# Interface mutations in a minibinder against Hcp

Target, the type VI secretion system component Hcp from Gammaproteobacteria: MILVKFDKEIKGTSTVKGHEGWIEFNSYSLSIARHIQVQGADRDVGQAYMSELVLDKGADKTSPEFFIQSLVGKAFDKATIVVMHAAGAGKSSQKLLTIELVKPIVSSFSTCCAANCRPEEHISLNFVKINYKYNHFDGDIEKGSVEKSYDLIAKE

Starting binder, 92 residues: DEWRRLLREALAFYGEHARTRGGVDELVRRFDDGLAGLPEEARYHLLNRFAFLARTERDPRRFEREAQASAELVARAYGVDPRRVRLRFPPN

A model of the two together, with the target as the first chain:
């Protein structure tokens, strides 16, 4: 389960305890690479490249807002993406991964639908800083977390 | 100065294709001039976008349209009139 909240709230439909009103997405993707150039015996490592973060969901009550945000929306202060893992029957869902984006802009909105199907939507977010946090669990017990950040302006 | 170095790196793949048309240095100058109307933070949104377009758009005209559209999108996102951002590309 993937839940997303924007700092200037776009009201979603989540009823998950602690994440009420968050927006449910089906998937996210993000890729990071560095250009590596080999010249003679030397290896040059270029600047890191980070993709925009892409989100996929079925149409819901937030769809018109993402439509207009992709056209004329201002930068948000923050977006938070949480990947939830099932904890078992009668227990709270576990946050496996938390991604925080600083100054996200809805940079694209695409939608497609076959007749008699729920529309599918793809949304991309452009940002200037990312924080990436992983929590690890042993059964229902959180054993720790690791968190790293990268600032695209400072390249650090 | 750091901005110009980073912009050069983002445009490098496109500059390789347009090498005989003023080179990447001229492209960096034109982009820097065209983006002068944006706040500094807004300009940094475009580095990864330009790098992506430079790596994925093989048609120079499509790259140019998408780069301009991206600059206008960021201008709107920061409350800047998009008509204040104009990328000028070298002739074909």
């Amino acid at each position: 389960m993937i839940l997303v909240k924007f700092d200037k709230e776009i009201k979603g439909t989540s009823t998950v305890k602690g994440h009420e009103g968050w927006i449910e997405f089906n998937s996210y993707s993000l890729s990071i690479a560095r250009h590596i150039q080999v010249q003679g015996a030397d290896r040059d490592v270029g600047q890191a490249y980070m993709s925009e973060l892409v989100l996929d969901k079925g149409a819901d009550k937030t769809s018109p807002e993402f439509f207009i945000q992709s056209l004329v929306g201002k930068a948000f202060d923050k977006a938070t993406i949480v990947v939830m893992h099932a904890a078992g029957a009668g227990k709270s869902s576990q946050k496996l991964l938390t991604i925080e984006l600083v100054k996200p802009i809805v940079s694209s909105f695409s939608t497609c639908c076959a007749a008699n199907c729920r529309p599918e939507e793809h949304i991309s977010l452009n940002f200037v800083k990312i924080n990436y946090k992983y929590n690890h669990f042993d059964g229902d017990i959180e054993k720790g977390s690791v968190e790293k950040s990268y600032d695209l302006i400072a390249k650090e | 100065d750091e901005w110009r170095r980073l912009l050069r790196e983002a445009l490098a793949f496109y500059g390789e294709h347009a090498r005989t048309r003023g080179g990447v240095d001229e492209l960096v100058r034109r982009f820097d001039d065209g983006l002068a109307g944006l706040p500094e933070e807004a300009r940094y949104h475009l580095l990864n976008r330009f790098a992506f377009l430079a790596r994925t758009e093989r048609d120079p005209r499509r790259f140019e349209r998408e780069a301009q559209a991206s600059a206008e999108l960021v201008a709107r996102a920061y409350g800047v009139d998009p008509r204040r951002v104009r990328l000028r590309f070298p002739p074909n």

The site on Hcp consisted mainly of strands and loops. Binder helix 1 lay against Hcp His35, Gln47 and Lys155, and helix 4 against Hcp Leu71, Lys74, Ala75, Ile105 and Ser107. Binder helix 3 reached from Hcp Tyr49, Met50 and Glu52 to Lys103, Asn126, Val128 and Ile153.

Binding was never measured; all structures and effects described here came from structure prediction. Every mutation was in the binder, and each mutant was built from and compared with the working design, the best one up to that point.

## Contacts around the edge of the site

Phe13Tyr + Glu41Gln + Tyr78Trp altered one residue in each contacting helix, packed against Hcp His35, Lys103 and Ala75, respectively. Computed binding went down sharply, and the model could not place the binder reliably. Losing an acid beside a lysine or enlarging the rings could each have been responsible.

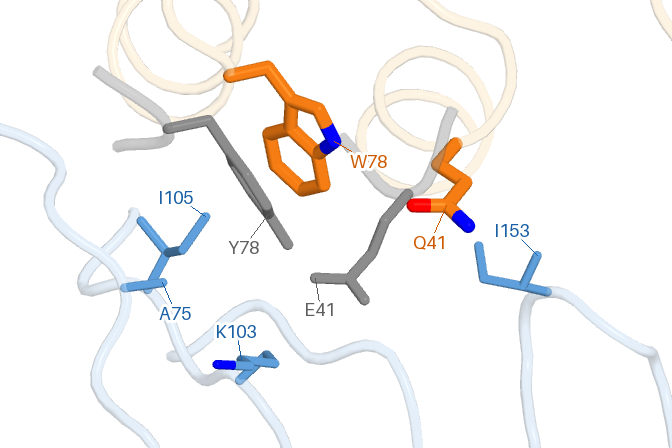
Tyr78Trp and Glu41Gln near Hcp Ala75, Lys103, Ile105 and Ile153, with old side chains gray, new ones orange and target residues blue. In every panel, a dashed line is a polar contact in that particular model; the discussion ignores those that don't recur across predictions.

In Leu6Arg + Asp33Glu + Phe52Tyr, the original leucine had touched Hcp Lys155 and the phenylalanine Hcp Tyr49, while the helix 2 aspartate had no stable contact. The predicted effect was positive, and this became the working design. Arg6 hydrogen-bonded to the backbone of Hcp Leu152 and Ile153, which may have outweighed its proximity to the positive Lys155. Tyr52 kept the ring contact, and Glu33 did not engage the target.

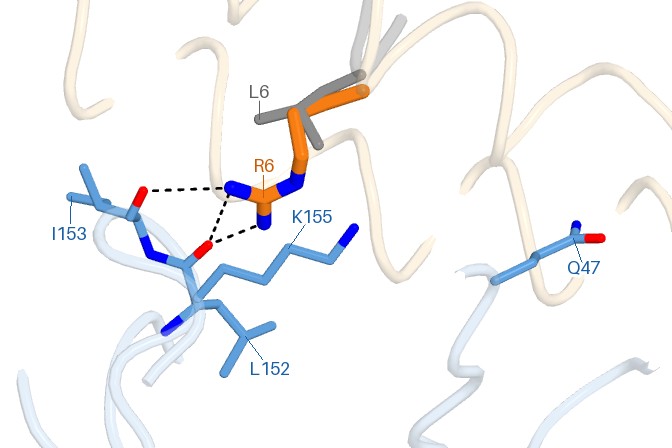
Leu6Arg with Hcp Gln47, Leu152, Ile153 and Lys155.

## Helix 3 and the surface around Hcp Asn126

His45Phe + Tyr52Phe removed the hydroxyl from the ring on Hcp Tyr49 and replaced a histidine that hydrogen-bonded to Hcp Asn126 amid Lys103, Ile105, Phe127 and Val128. The mutant was far inferior by the score and had no dependable pose. Phe52 had been tolerated at the start, so the likelier cause was Phe45, whose side chain cannot form those hydrogen bonds.

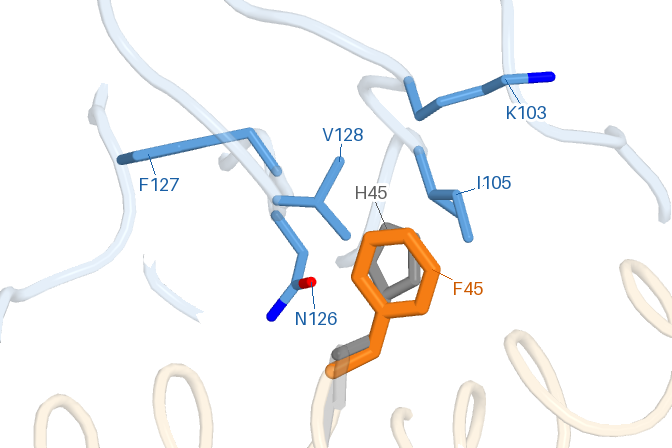
His45Phe with Hcp Lys103, Ile105, Asn126, Phe127 and Val128.

Glu9Ser + His45Arg + Asn48Lys changed the same histidine, an asparagine resting on Hcp Met50 and Leu152, and a glutamate that touched Hcp Gln47 and formed a salt bridge with Lys155. It was expected to reduce affinity greatly, and its placement was uncertain. Together the mutations added positive charge near Hcp lysines, a possible source of repulsion, but none could be blamed individually.

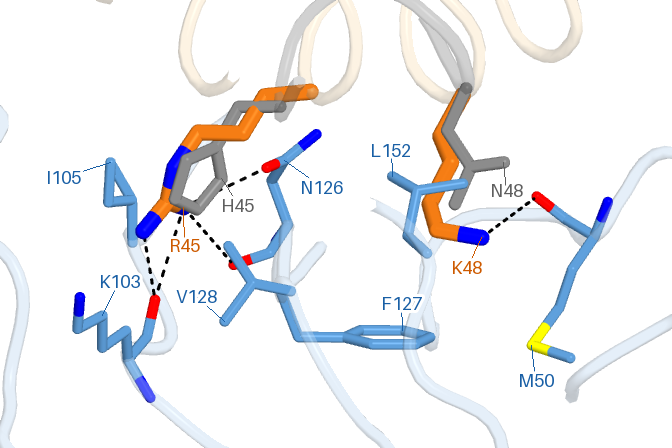
His45Arg and Asn48Lys with Hcp residues including Met50, Asn126 and Leu152.

Tyr44Met + Arg76Thr replaced a ring on Hcp Ile153 and a helix 4 arginine that grazed Hcp Leu71 and Lys74. Computed binding went down. Met44 still met Ile153 and Thr76 reached Hcp Val72, but binder His45 lost its packing on Asn126, suggesting a disturbance of the central contact.

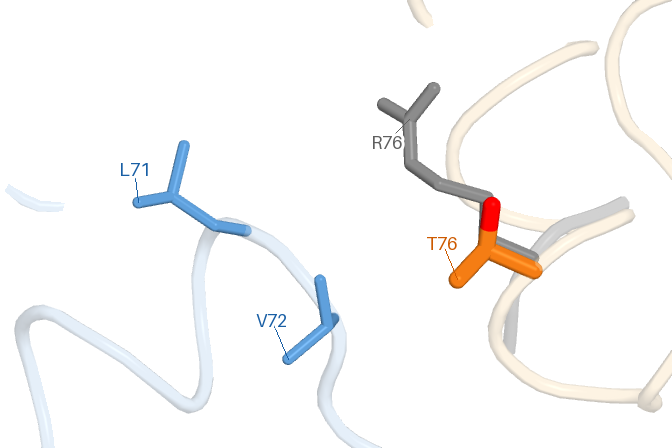
Arg76Thr with Hcp Leu71 and Val72.

His45Met + Ala51Leu + Leu73Tyr involved the histidine on Hcp Asn126, an alanine just reaching Hcp Tyr49 and a leucine on Hcp Ser107. The predicted effect was strongly negative, with no well-defined complex. Methionine lacks the histidine's hydrogen bond donors, and the two bulkier residues may have crowded the interface.

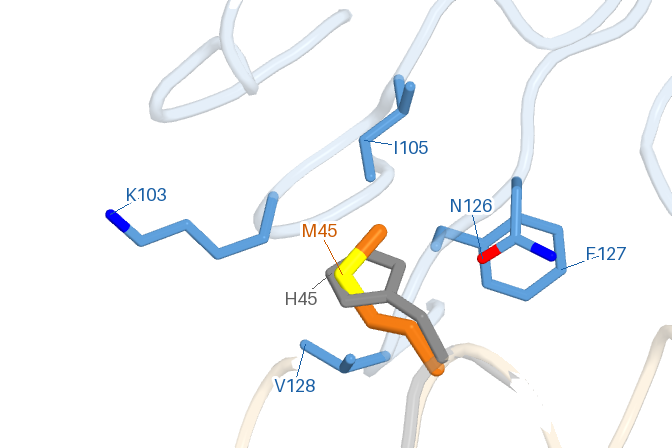
His45Met, overlaid on the working design's pose, with Hcp Lys103, Ile105, Asn126, Phe127 and Val128.

His45Asn + Leu73Tyr paired the same tyrosine, in place of the leucine on Hcp Ser107, with a polar replacement for the histidine. Computed binding fell steeply, again without a reliable pose. Asparagine may have been too short to span Hcp Ile105, Asn126 and Val128, although Tyr73 was common to both mutants and could have explained both results.

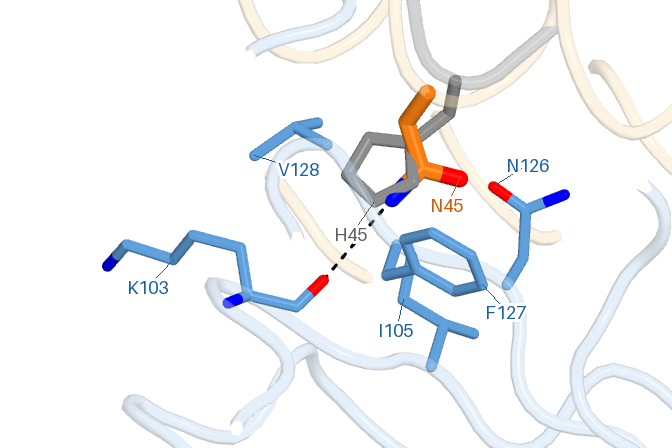
His45Asn with Hcp Lys103, Ile105, Asn126, Phe127 and Val128.

## Hcp Lys103, Lys155 and their neighbors

Glu9Asp + Glu41Lys shortened the acid paired with Hcp Lys155 and reversed the charge of a residue lying against Hcp Lys103 and Ile153. A large reduction in affinity was expected, and the binder had no clear position. Lys41 probably repelled Lys103, while Asp9 may have fallen short of its partner.

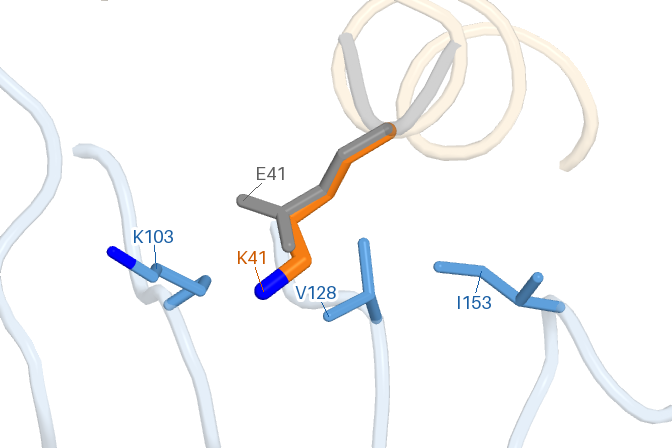
Glu41Lys, overlaid on the working design's pose, with Hcp Lys103, Val128 and Ile153.

Arg6Leu + Tyr52Phe restored the starting residues at the positions facing the Hcp Leu152–Ile153 backbone and Hcp Tyr49. This mutant was inferior by the score. Leu6 touched Lys155 but made no hydrogen bonds, whereas Phe52 kept its contact and added Hcp Ser51. That pointed to Arg6 as the likelier source of the earlier gain, although the two positions were not separated.

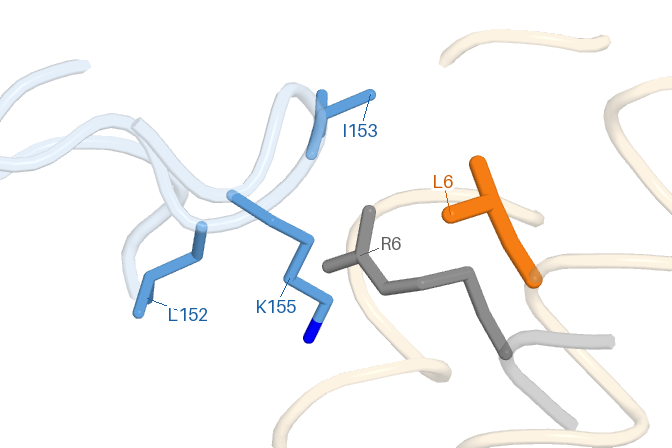
Arg6Leu with Hcp Leu152, Ile153 and Lys155.

## Helix 3 from Hcp Tyr49 to Val128

Glu9Phe + Asn48Leu + Tyr52Gln replaced the partners of Hcp Gln47 and Lys155, of Met50 and Leu152, and of Tyr49, respectively. Computed binding was essentially unchanged. Phe9 kept only Gln47 and Gln52 merely brushed Hcp Glu52, but Leu48 extended its packing to Hcp Phe127. Added hydrophobic contact may have offset the lost salt bridge and ring contact.

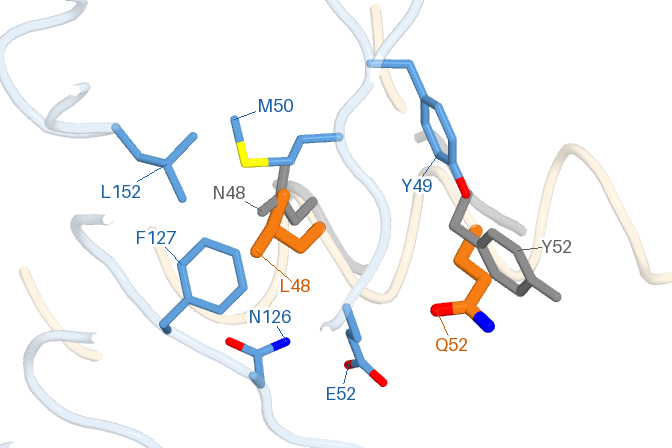
Asn48Leu and Tyr52Gln with Hcp residues including Tyr49, Met50, Glu52, Phe127 and Leu152.

His45Arg + Ala51Gly + Arg55Leu changed the histidine on Hcp Asn126 and two residues near Hcp Tyr49, which the alanine skimmed and the arginine lay against. The mutant was far superior by the score and became the working design. Arg45 hydrogen-bonded to Asn126 and to the Hcp Lys103 backbone while packing on Ile105 and Val128. Leu55 covered Hcp Ala33, Arg34 and Tyr49, and binder Ala10 gained a hydrogen bond with Tyr49. Binder Arg49 lost its salt bridge to Hcp Glu52, and Ala77 its backbone bond to Hcp Ala75.

The arginine's reach and the leucine's packing both plausibly contributed. Because His45Arg had also been in a mutant that lost its pose, its value evidently depended on the accompanying mutations.

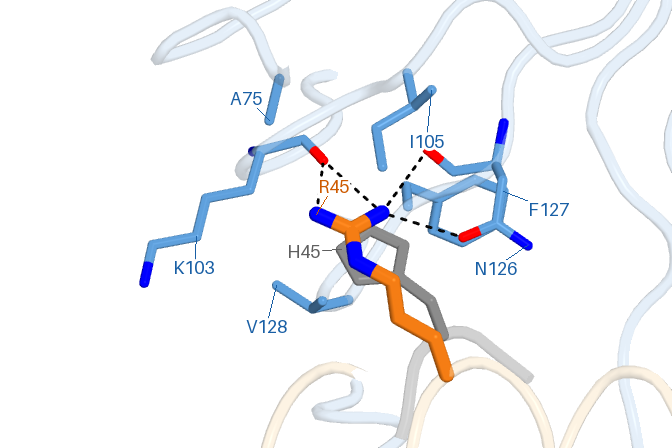
His45Arg with Hcp Ala75, Lys103, Ile105, Asn126, Phe127 and Val128.

In Glu9Met + Asn48Asp + Tyr78Gly, the glutamate had only lightly touched Hcp Gln47 and Tyr49, and the tyrosine Hcp Ile105. The asparagine had hydrogen-bonded to the Hcp Met50 backbone and packed on Leu152. The predicted effect was negative. Asp48 kept that bond and paired with Hcp Lys155, and Met9 gained contact with Gln47 and Tyr49. However, Gly78 touched nothing consistently and binder Glu41 lost its packing on Hcp Lys103, Val128 and Ile153, which perhaps cost more.

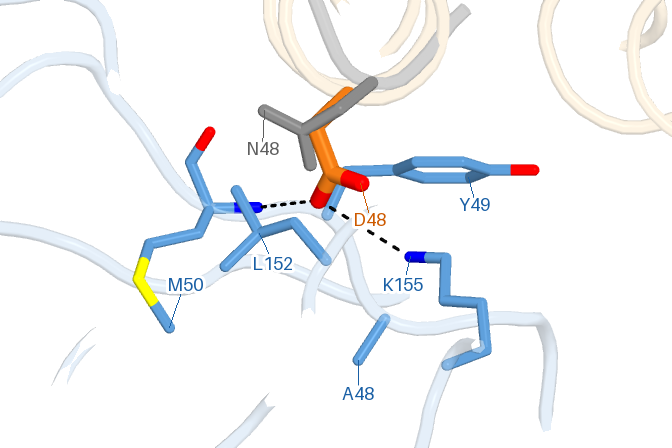
Asn48Asp with Hcp Ala48, Tyr49, Met50, Leu152 and Lys155.

## Helix 4 and the strands beside helix 3

Leu73Met + Arg76Glu + Ala77Ile altered helix 4 where it met Hcp Ser107, Leu71 (marginally) and Ile105. It was expected to reduce affinity. All three contacts persisted and Ile77 added Hcp Lys74, so the contacts offered no clear explanation.

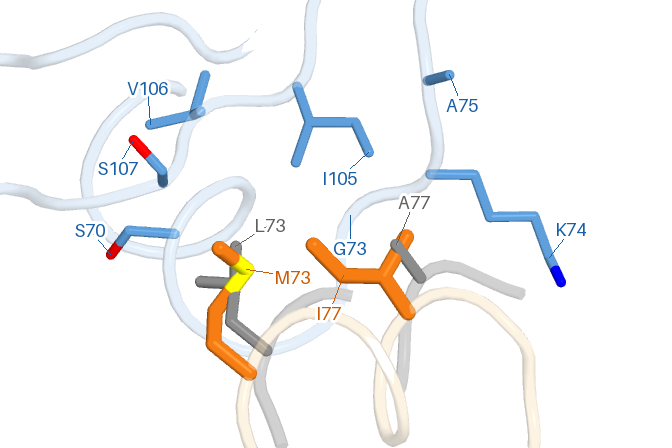
Ala77Ile and Leu73Met with Hcp residues including Lys74, Ala75, Ile105 and Ser107.

Phe13Gln + Glu41Phe + Leu55Pro removed the ring on Hcp His35, the acid now salt-bridged to Hcp Lys103 and the leucine over Hcp Ala33, Arg34 and Tyr49. Computed binding went down heavily, leaving no trustworthy pose. Phenylalanine cannot form the salt bridge, and proline may have distorted helix 3.

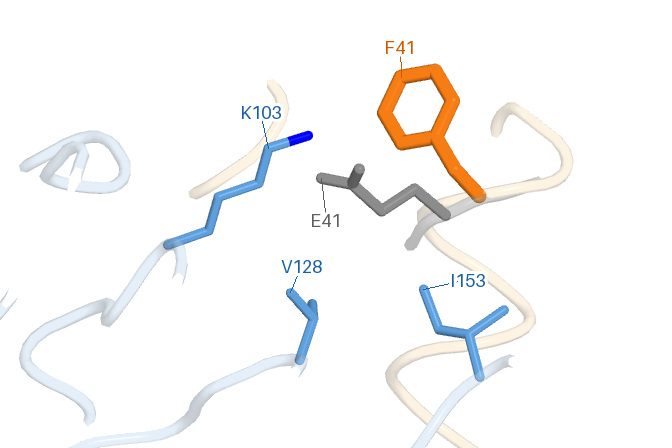
Glu41Phe, overlaid on the working design's pose, with Hcp Lys103, Val128 and Ile153.

Phe13Ile + Arg45Lys + Ala77Val changed the residues on Hcp His35, on Lys103 and Asn126, and on Ile105. The predicted effect was strongly negative, although the binder remained docked. Ile13 kept His35, and Val77 added Hcp Lys74 and Ala75. Lys45 still bonded to the Lys103 backbone but no longer to Asn126, and binder Glu41 lost its salt bridge. Positive charge alone apparently could not replace arginine's branched array of donors.

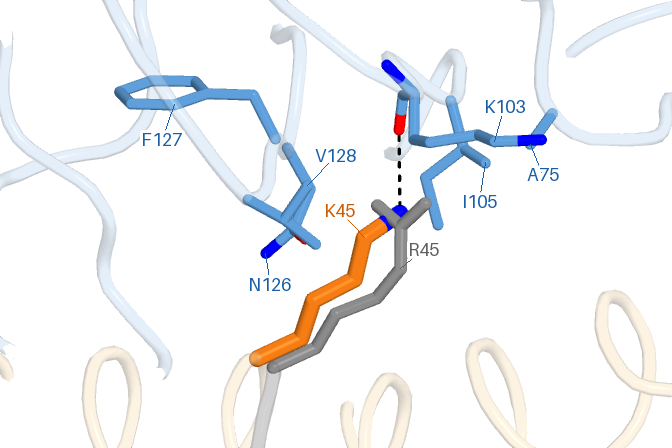
Arg45Lys with Hcp Ala75, Lys103, Ile105, Asn126, Phe127 and Val128.

Arg45Phe + Arg49Lys + Ala77Ile replaced the arginine bonded to Hcp Lys103 and Asn126, a second arginine against Hcp Glu52, and the alanine on Hcp Ile105. By the score it was far inferior, and no credible complex emerged. Ile77 had previously allowed docking, so the loss of hydrogen bonding at position 45 was the leading suspect.

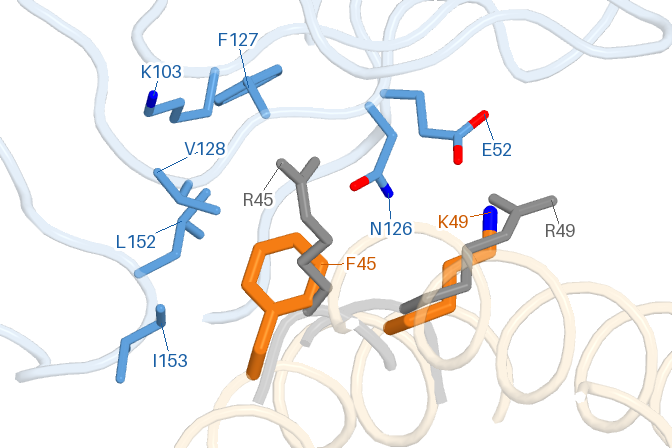
Arg45Phe and Arg49Lys with Hcp residues including Glu52, Lys103, Asn126 and Val128.

Arg45His + Asn48Ile + Leu73Gly put histidine back opposite Hcp Asn126 and removed the asparagine bonded to Hcp Met50 and the leucine on Hcp Ser107. Affinity was expected to fall greatly, and the pose became unreliable. Histidine had supported docking earlier, so the branched Ile48 or helix-weakening Gly73 probably contributed.

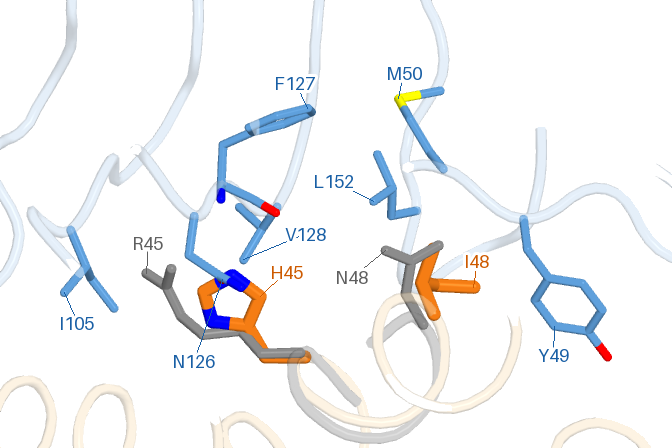
Arg45His and Asn48Ile with Hcp residues including Tyr49, Met50, Asn126 and Leu152.

Phe13Ala + Leu73Met removed the ring on Hcp His35 and lengthened the side chain on Hcp Ser107. This was expected to enhance affinity, and both mutations were carried forward. Ala13 made no lasting contact and binder Glu41 left Hcp Ile153, but Met73 reached Asn126 as well as Ser107. That reach may have helped, although Met73 had also appeared in an inferior mutant and Ala13 was not tested alone.

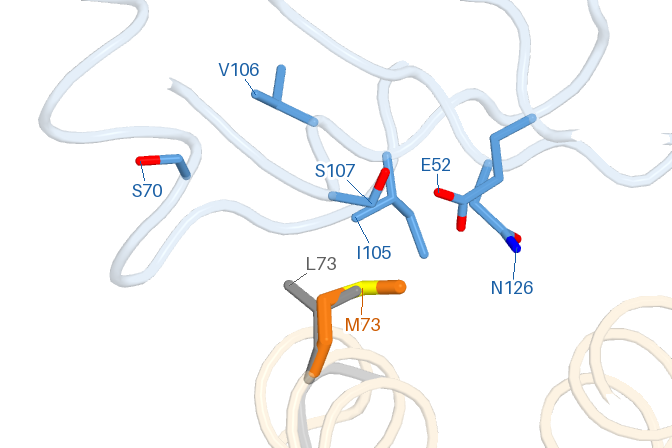
Leu73Met with Hcp Glu52, Ser70, Ile105, Val106, Ser107 and Asn126.

## The complex as a whole

That mutant was the best overall, far superior to the start by the score and with a confidently predicted interface. It carried Leu6Arg + Phe13Ala + Asp33Glu + His45Arg + Ala51Gly + Phe52Tyr + Arg55Leu + Leu73Met.

Final binder: DEWRRRLREALAAYGEHARTRGGVDELVRRFDEGLAGLPEEARYRLLNRFGYLALTERDPRRFEREAQASAEMVARAYGVDPRRVRLRFPPN

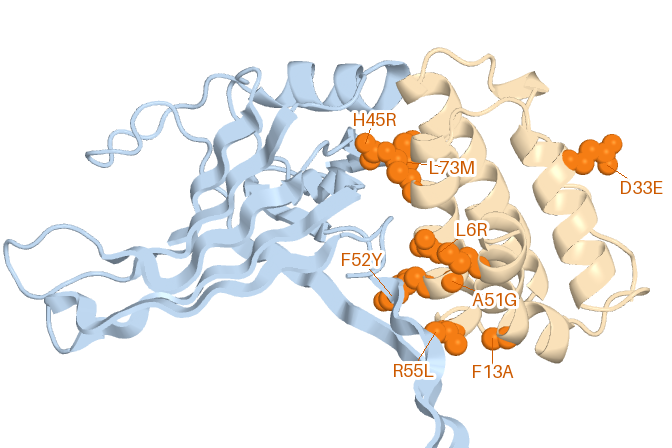
The final complex, with Hcp pale blue, the binder pale orange and side chains that differ from the start as orange spheres.

The predictions favored an interface centered on binder helix 3, with Arg45 hydrogen-bonding to Hcp Asn126 and the Lys103 backbone, and an acidic Glu41 pairing with Lys103. Binder Tyr44 covered Hcp Ile153, and Asn48 bonded to the Hcp Met50 backbone. Binder Tyr52 and a nonpolar Leu55 packed over Hcp Ala33 and Tyr49, the tyrosine also hydrogen-bonding to Hcp Ser31. On the flanks, the favored residues were Arg6, donating to the Hcp Leu152–Ile153 backbone, a flexible Met73 over Hcp Ser107 and Asn126, and a small Ala77 against Hcp Ile105. No ring was needed at binder position 13.

Mutations always came in groups, so the features to avoid were inferred. The predictions disfavored mutants that lost the acid at binder position 41, placed phenylalanine, methionine, asparagine or lysine at 45, or put tyrosine or glycine at 73. The same held for branched residues at 77 and proline within helix 3.